# Fitting a nanobody to a clostridial GIY-YIG protein

How does a binder cover a greasy surface bordered by charge? On this GIY-YIG domain-containing protein from Clostridia, leucines, valines and isoleucines from helix and strand lie close to acidic side chains. A nanobody must bury the former while leaving the latter in contact with water or a polar partner.

Target sequence: MKFCRKLYVGESIRNPERVKWRLRHNAGQFSVYVIALAASPEDQLDIIHCGYLKQRCFDTEHMLVVGLASSRQEALEIVTRLVEEVVRETGDADIRGYILNTCAVERPRKGF

Starting nanobody: EVQLVESGGGLVQAGGSLRLSCVASGIDISKNLYAWYRQPPGNERDWVATIKKSFKLRADSVKGRFTVSRDNAKNTLYLQMNSLEPEDTATYYCWDRKSKIWGQGTLVTVSS

Predicted structure:
């Protein structure tokens, strides 16, 4: 699971770094929605409750997270703002292209 | 001034298909963000799909079965619903994010 260095974080998320740590370690016992680049080429984004990330059918290793929210409604608002930003900056709605071009992936700290 | 009118609802058997239309007036459908919501009997409105320009997003419960689209020449949004299930029974509404206007709704009943 990889995170954009510049995440779109909902105002209800009080400690984004702790949320990211829990998601990386699959230690979720809280209600968080992850906004990620879609796995399917037919879609651009996925909104996923963190409880579903524990299911075997999710490829979390190749997932690029672009946003965090504490509710589905907040996740939809983040998606809306992201789409409006992309259209304003590029004139189209190519979210994947915009994110891959502007979002520096946060690198894990190098272990010893 | 801004008006959204849904149509195309009705009674359909499980496994069937329906196409809902949302005709807009007083706004240019090609520019704003629009969504489909549904309200099952006795429940709250639940988000179904979002569209803005080429961007489309669908709820997990309808992925692979529902498709959102628009026809800018007719100023109309569409929701194509395939492989309908009894759980899809609801009043379907279209929604304009900018004006925050809802349509009147169109009832879809899926019988088993």
């Amino acid at each position: 699971m990889k995170f954009c260095r510049k995440l779109y974080v909902g105002e209800s998320i009080r400690n984004p770094e702790r949320v990211k740590w829990r998601l990386r370690h699959n230690a979720g016992q809280f209600s968080v929605y992850v906004i990620a680049l879609a796995a399917s080429p037919e879609d651009q984004l996925d909104i996923i409750h963190c409880g579903y990330l524990k299911q075997r059918c999710f490829d979390t290793e190749h997932m690029l997270v672009v946003g965090l929210a504490s509710s589905r409604q907040e996740a939809l608002e983040i998606v809306t703002r992201l789409v409006e930003e992309v259209v304003r900056e590029t004139g189209d709605a190519d979210i994947r292209g915009y994110i891959l071009n502007t979002c520096a992936v946060e690198r894990p700290r190098k272990g010893f | 001034e801004v008006q959204l009118v849904e149509s195309g609802g009705g009674l359909v058997q499980a496994g069937g298909s329906l196409r809902l239309s949302c005709v807009a007036s007083g706004i240019d459908i090609s520019k704003n963000l629009y969504a489909w919501y549904r309200q099952p009997p006795g429940n709250e409105r639940d988000w179904v799909a979002t569209i803005k320009k080429s961007f489309k997003l669908r709820a997990d419960s309808v992925k692979g079965r529902f498709t959102v689209s628009r026809d800018n020449a007719k100023n109309t949004l569409y929701l194509q619903m395939n492989s309908l299930e009894p759980e899809d029974t609801a009043t379907y509404y279209c929604w304009d994010r900018k004006s925050k206007i809802w349509g009147q709704g169109t009832l879809v009943t899926v019988s088993s």

All structures here are modeled, and the effects on binding are estimates that no experiment has tested. Numbering runs sequentially along each chain, without an antibody scheme. Each step changes the nanobody and is compared with the parent sequence, the best design up to that point.

## Step 1: L57P

The binder's L57, in CDR2, rests against I47 on a target strand. With L57P in place, the target is predicted to be engaged far worse than by the parent sequence. No reliable bound structure emerges. Proline restricts the backbone and has little reach, either of which could spoil the fit.

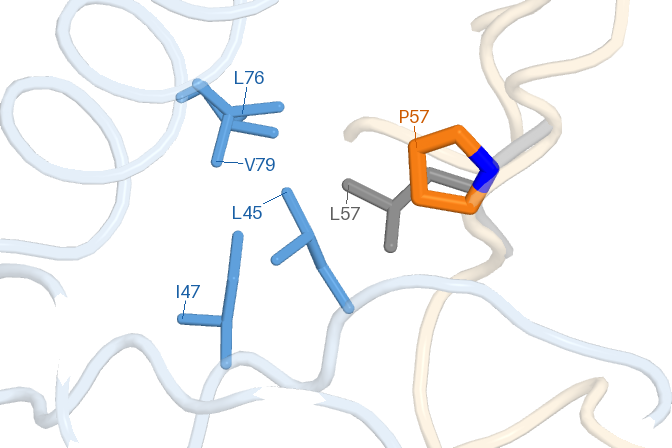
L57P overlaid on the parent pose near target L45, I47, L76 and V79, with the old side chain gray, the new one orange and target residues blue. Throughout, dashed lines are the polar contacts of just the one model drawn; the text goes by what most predictions agree on, which may be fewer bonds.

## Step 2: R97L

In CDR3, R97 forms salt bridges with the target's E77 and E84 and lies against T80. The binder bearing R97L is expected to underperform the parent sequence by a wide margin. Its placement becomes uncertain, probably because leucine offers the helix's glutamates no countercharge.

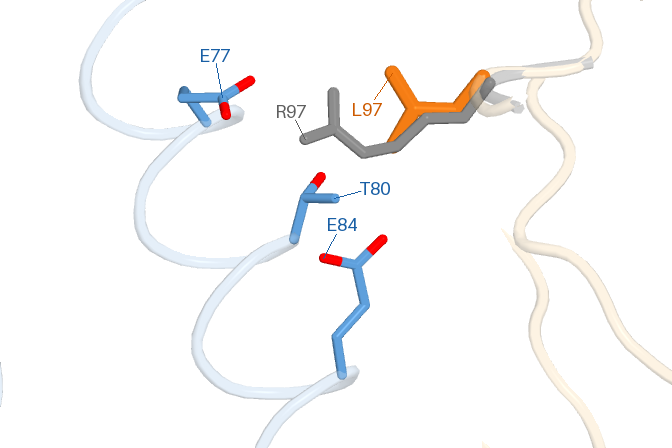
R97L overlaid on the parent pose, with target E77, T80 and E84.

## Step 3: L33F

L33 in CDR1 touches the target's T80. Predicted binding for L33F versus the parent sequence is about equivalent. The ring also reaches target V83 and E84, but binder K52 loses contact with target V87, so gain and loss may cancel. Leucine stays.

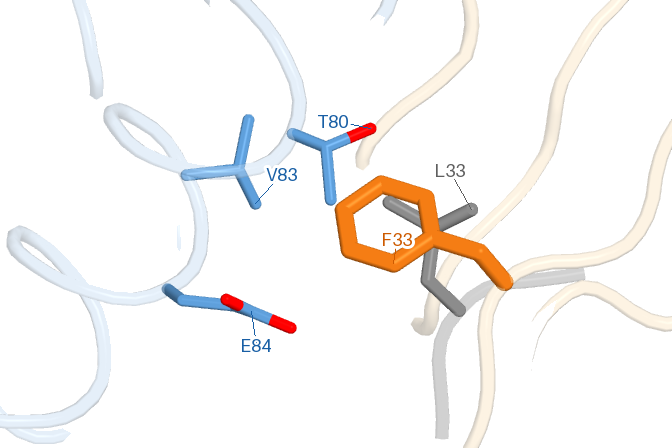
L33F beside target T80, V83 and E84.

## Step 4: L57Y

Tyrosine now replaces the leucine that meets target I47. Relative to the parent sequence, L57Y is likely very detrimental to binding. The model finds no convincing pose, and the broad, rigid ring may be too bulky here.

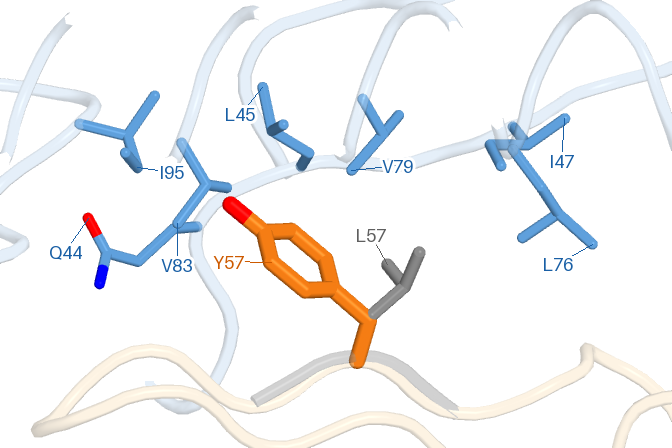
L57Y overlaid on the parent pose near target L45, I47, L76 and V79.

## Step 5: F55L

F55 in CDR2 nestles among the target's Q44, L45, V79, V83 and I95. With F55L, modeled engagement is much poorer than with the parent sequence. No dependable pose remains. Leucine is hydrophobic too, but probably too small to span this pocket.

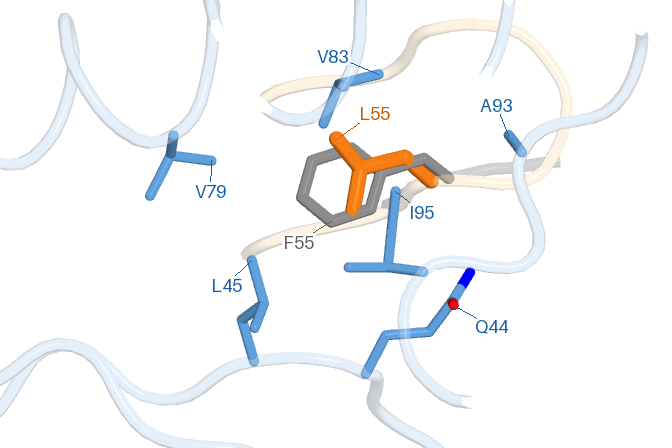
F55L overlaid on the parent pose, with target L45, V79, V83 and I95.

## Step 6: F55P

Proline takes the place of the same pocket-filling ring. The binder bearing F55P is predicted to fall far short of the parent sequence. Its position is unresolved, plausibly because proline leaves the pocket mostly empty while constraining the loop.

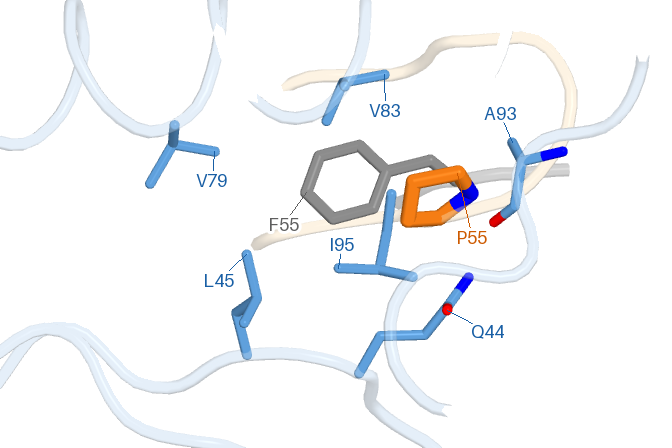
F55P overlaid on the parent pose, with target L45, V79, V83 and I95.

## Step 7: R58K

R58 in CDR2 pairs with D43 in a target loop. Against the parent sequence, R58K is computed to be weaker. Lysine keeps the charge but makes no lasting target contact, suggesting that arginine's reach and broad hydrogen-bonding head both count.

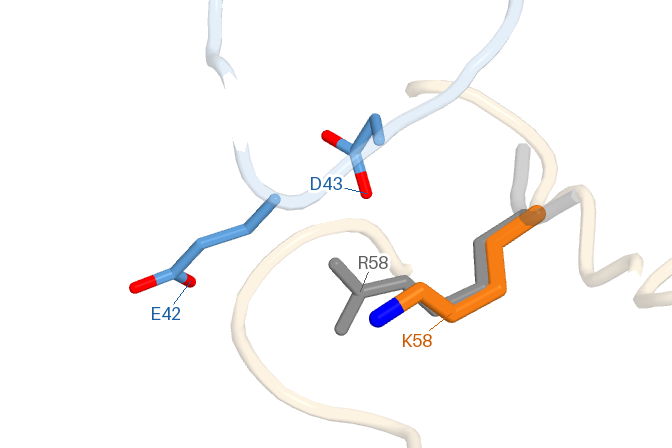
R58K near target E42 and D43.

## Step 8: F55I

This change puts isoleucine where F55 meets target L45, V79 and their neighbors. F55I is likely to harm binding severely relative to the parent sequence. The complex cannot be modeled with confidence. A short, branched side chain seems a poor substitute for a flat ring.

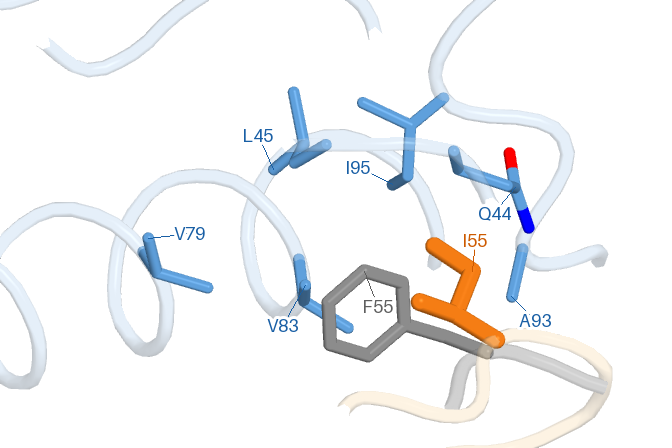
F55I overlaid on the parent pose, with target L45, V79, V83 and I95.

## Step 9: A59W

A59 in CDR2 only grazes the target's R72. With A59W in place, the target is expected to be held far less well than by the parent sequence. No trustworthy pose results. There may be no room for tryptophan, though alanine's faint contact cannot establish that.

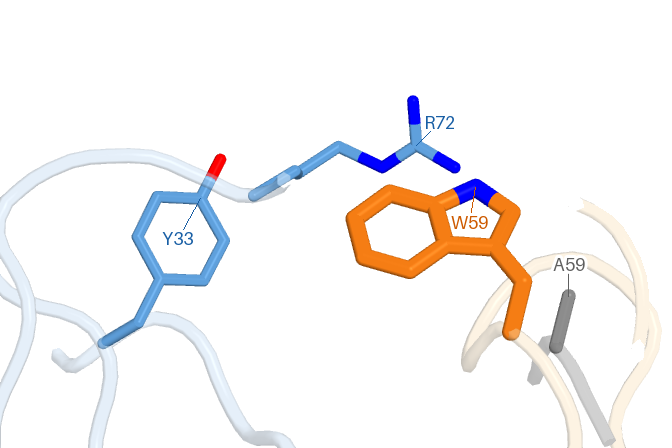
A59W near target Y33 and R72.

## Step 10: S54F

S54 in CDR2 brushes the target's Q44 and A93. The binder bearing S54F does far worse than the parent sequence in the prediction. It has no well-defined placement, perhaps because a large nonpolar ring crowds the target loops.

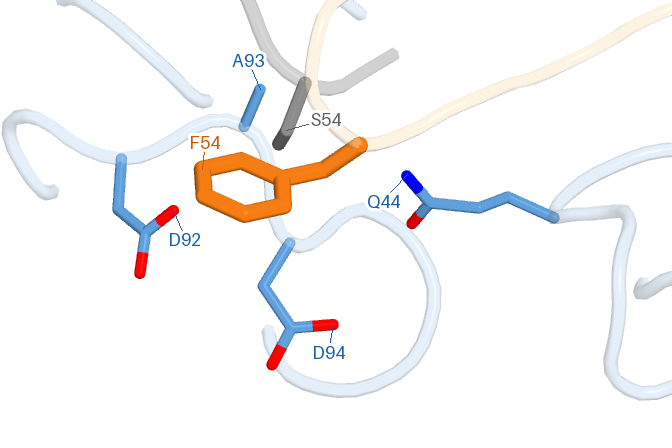
S54F with target Q44, D92, A93 and D94.

## Step 11: L57M

Methionine replaces L57, the binder's contact with target I47. Compared with the parent sequence, L57M is predicted to bind more strongly. M57 keeps I47 and adds target L45 and V79. Nearby, binder K56 gains a backbone-to-backbone hydrogen bond with target Q44, and R58 gains a salt bridge with target E42.

A slim, flexible chain apparently reaches between strand and helix in a way that leucine, proline and tyrosine cannot. L57M joins the parent sequence.

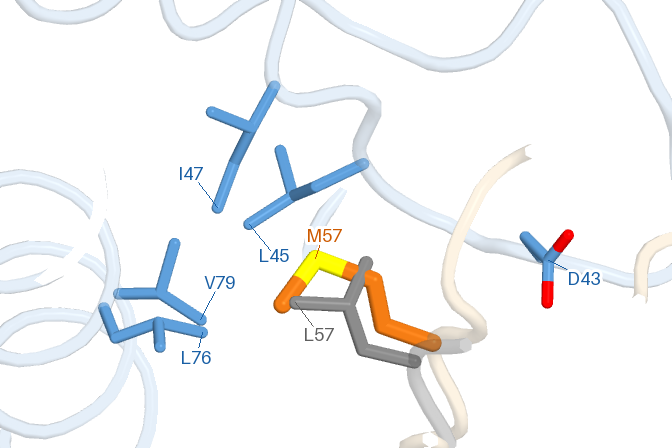
L57M among target L45, I47, L76 and V79.

## Step 12: R58K

R58 now bridges target E42 and D43 and also has a backbone hydrogen bond with D43. R58K is likely highly detrimental relative to the updated parent sequence. Lysine scarcely meets D43, and binder K56 loses its bond to target Q44. The penalty may be greater this time because arginine has more to lose.

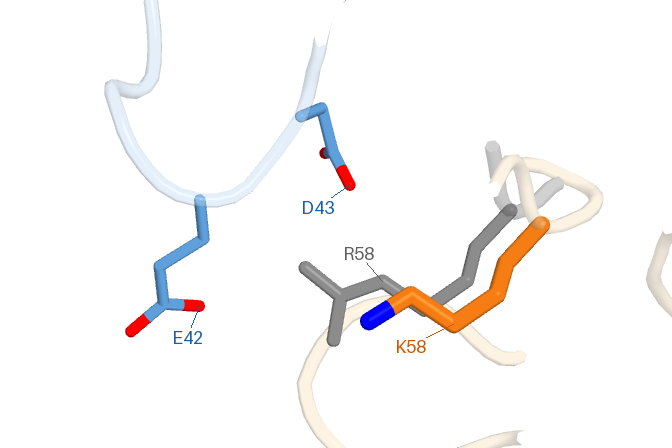
R58K beside target E42 and D43.

## Step 13: K52Y

K52 in CDR2 lies across V83 and V87 on a target helix. With K52Y in place, the target is predicted to be engaged better than by the parent sequence. Tyrosine touches the same valines, and its ring probably covers them better without bringing a charge along.

Elsewhere, binder S54 gains a hydrogen bond to target D92, while binder L33 and R97 pick up packing against target V83 and E84, respectively. K52Y is carried forward alongside L57M.

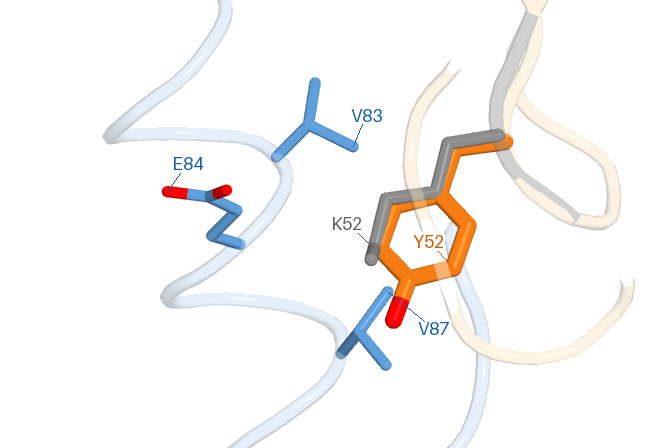
K52Y against target V83, E84 and V87.

## Step 14: M57I

M57 spans the target's L45, I47 and V79. The binder bearing M57I is expected to underperform the parent sequence. Isoleucine reaches only I47, again suggesting that length and flexibility matter. Binder Y52 gains contact with target E84, but L33 leaves target V83, and S54 loses hydrogen bonds to target Q44 and D92.

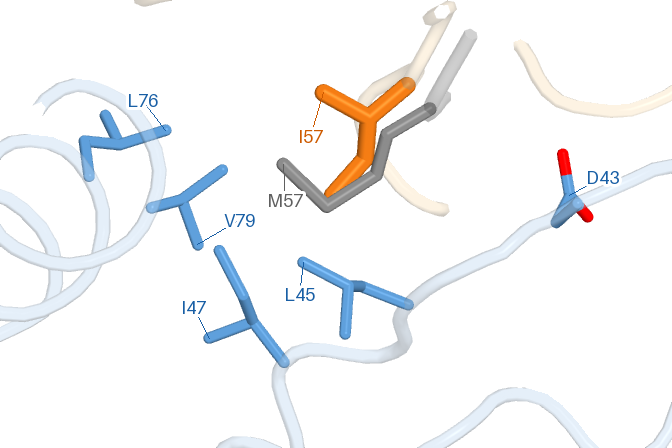
M57I near target L45, I47, L76 and V79.

## Step 15: R97Y

R97 pairs with target E77 and E84 and presses against T80 and E84. R97Y comes out weaker than the parent sequence in the model. Tyrosine retains only T80. Binder K53 gains contact with target A93, while S54 loses its bond to target D92. As with leucine, the missing positive charge is the likely cost.

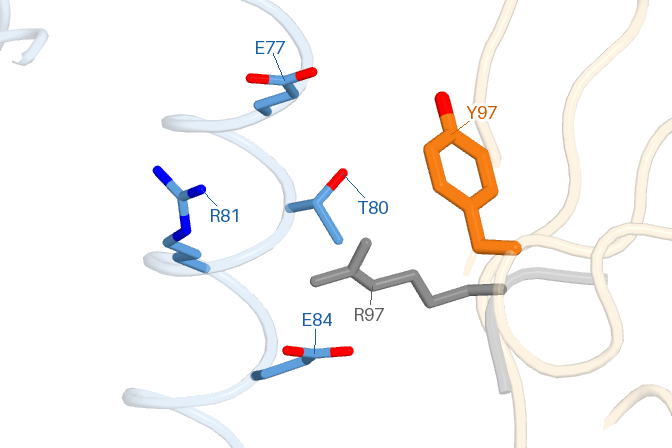
R97Y with target E77, T80, R81 and E84.

## Step 16: F55L

F55 still occupies the pocket of target Q44, L45, V79, V83 and I95 when leucine is tried in this newer background. F55L is likely to be far worse for binding than the parent sequence. Leucine touches just Q44 and V83, consistent with an underfilled pocket. Binder R58 also loses its backbone hydrogen bond with target D43, and R97 its bridge to target E77.

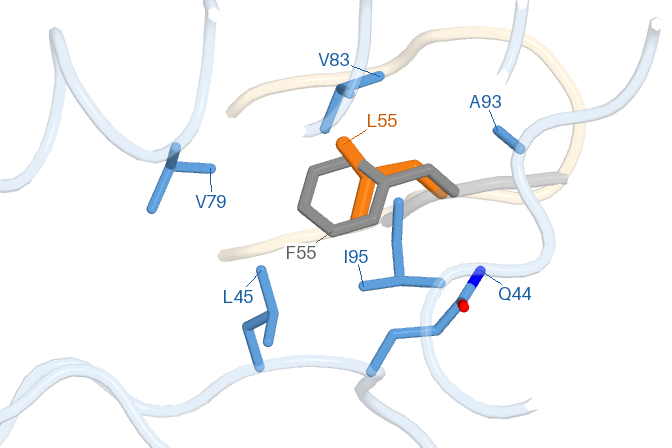
F55L among target Q44, L45, V79, V83 and I95.

## Step 17: K56R

K56 in CDR2 bonds to target Q44, backbone to backbone. With K56R, predicted engagement is about as good as with the parent sequence. The bond survives, as one might expect when the side chain takes no part in it. Lysine is retained.

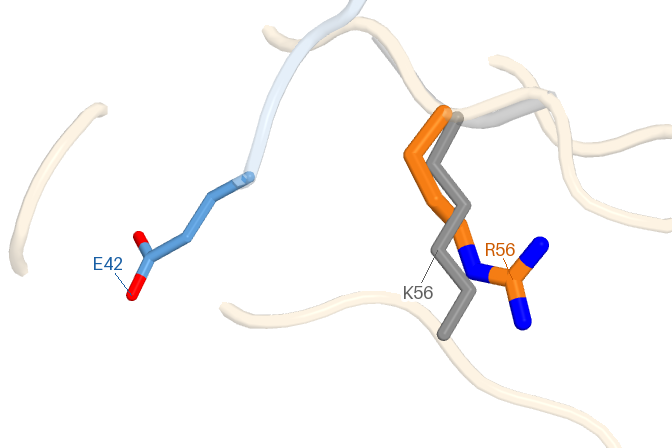
K56R near target E42.

## Step 18: F55I

Isoleucine again replaces the ring that meets target L45, V79, V83 and I95. The binder bearing F55I is computed to lag far behind the parent sequence. No credible pose appears, so the changes at positions 52 and 57 apparently cannot make up for the missing ring.

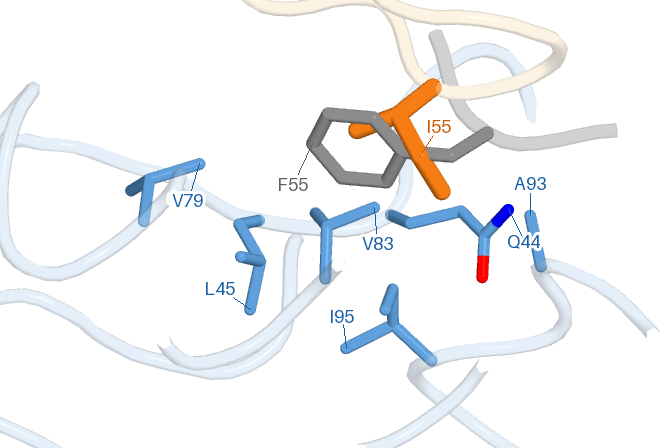
F55I overlaid on the parent pose, with target L45, V79, V83 and I95.

## Step 19: F55Y

This change adds a hydroxyl to the ring in that same target pocket. Predicted binding for F55Y is far weaker than for the parent sequence. Tyrosine keeps only V83 and I95, and binder S54 loses its hydrogen bonds with target Q44, D92 and A93. The pocket probably lacks room or a partner for the hydroxyl.

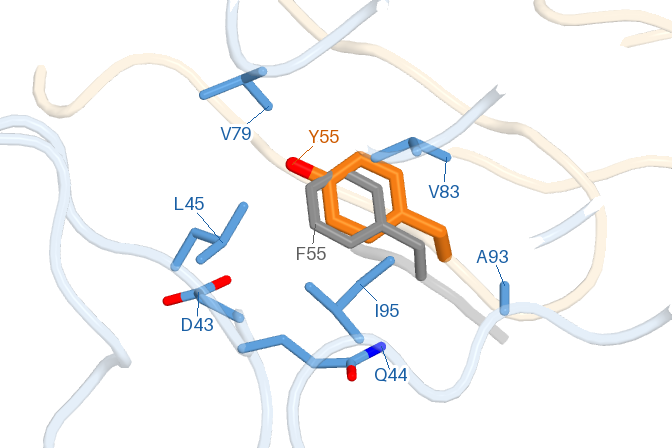
F55Y among target Q44, L45, V79, V83 and I95.

## The final design

The best design carries K52Y+L57M. It is predicted to bind far better than the starting nanobody, with a confidently modeled interface.

Final sequence: EVQLVESGGGLVQAGGSLRLSCVASGIDISKNLYAWYRQPPGNERDWVATIYKSFKMRADSVKGRFTVSRDNAKNTLYLQMNSLEPEDTATYYCWDRKSKIWGQGTLVTVSS

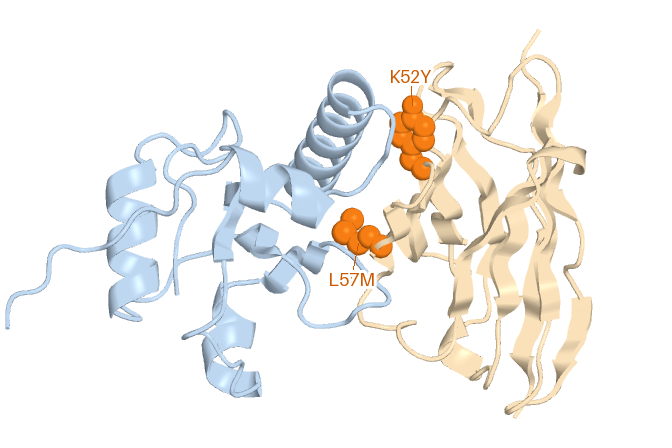
The final complex, with the target pale blue, the binder pale orange and the changed side chains as orange spheres.

## What this target wants from a binder

The predictions favor a closely fitted hydrophobic center supplied by CDR2. Binder position 55 needs phenylalanine, since every replacement tried, even tyrosine, fares far worse. Position 57 prefers flexible methionine across target L45, I47 and V79, and position 52 does better with tyrosine than lysine over target V83 and V87.

Around that center, the models favor arginine at binder position 58 for target E42 and D43, and at 97 for target E77 and E84. Small, polar S54 supplies hydrogen bonds to the target's loops. The framework contributes untested contacts too: binder W47 meets target L76, binder D46 pairs with target R72, and binder K63 with target D46.

Positions 33 and 56 tolerate the conservative changes tried, without predicted gain. The models argue against large rings at 54 and 59, proline, tyrosine or isoleucine at 57, lysine at 58, and uncharged side chains at 97.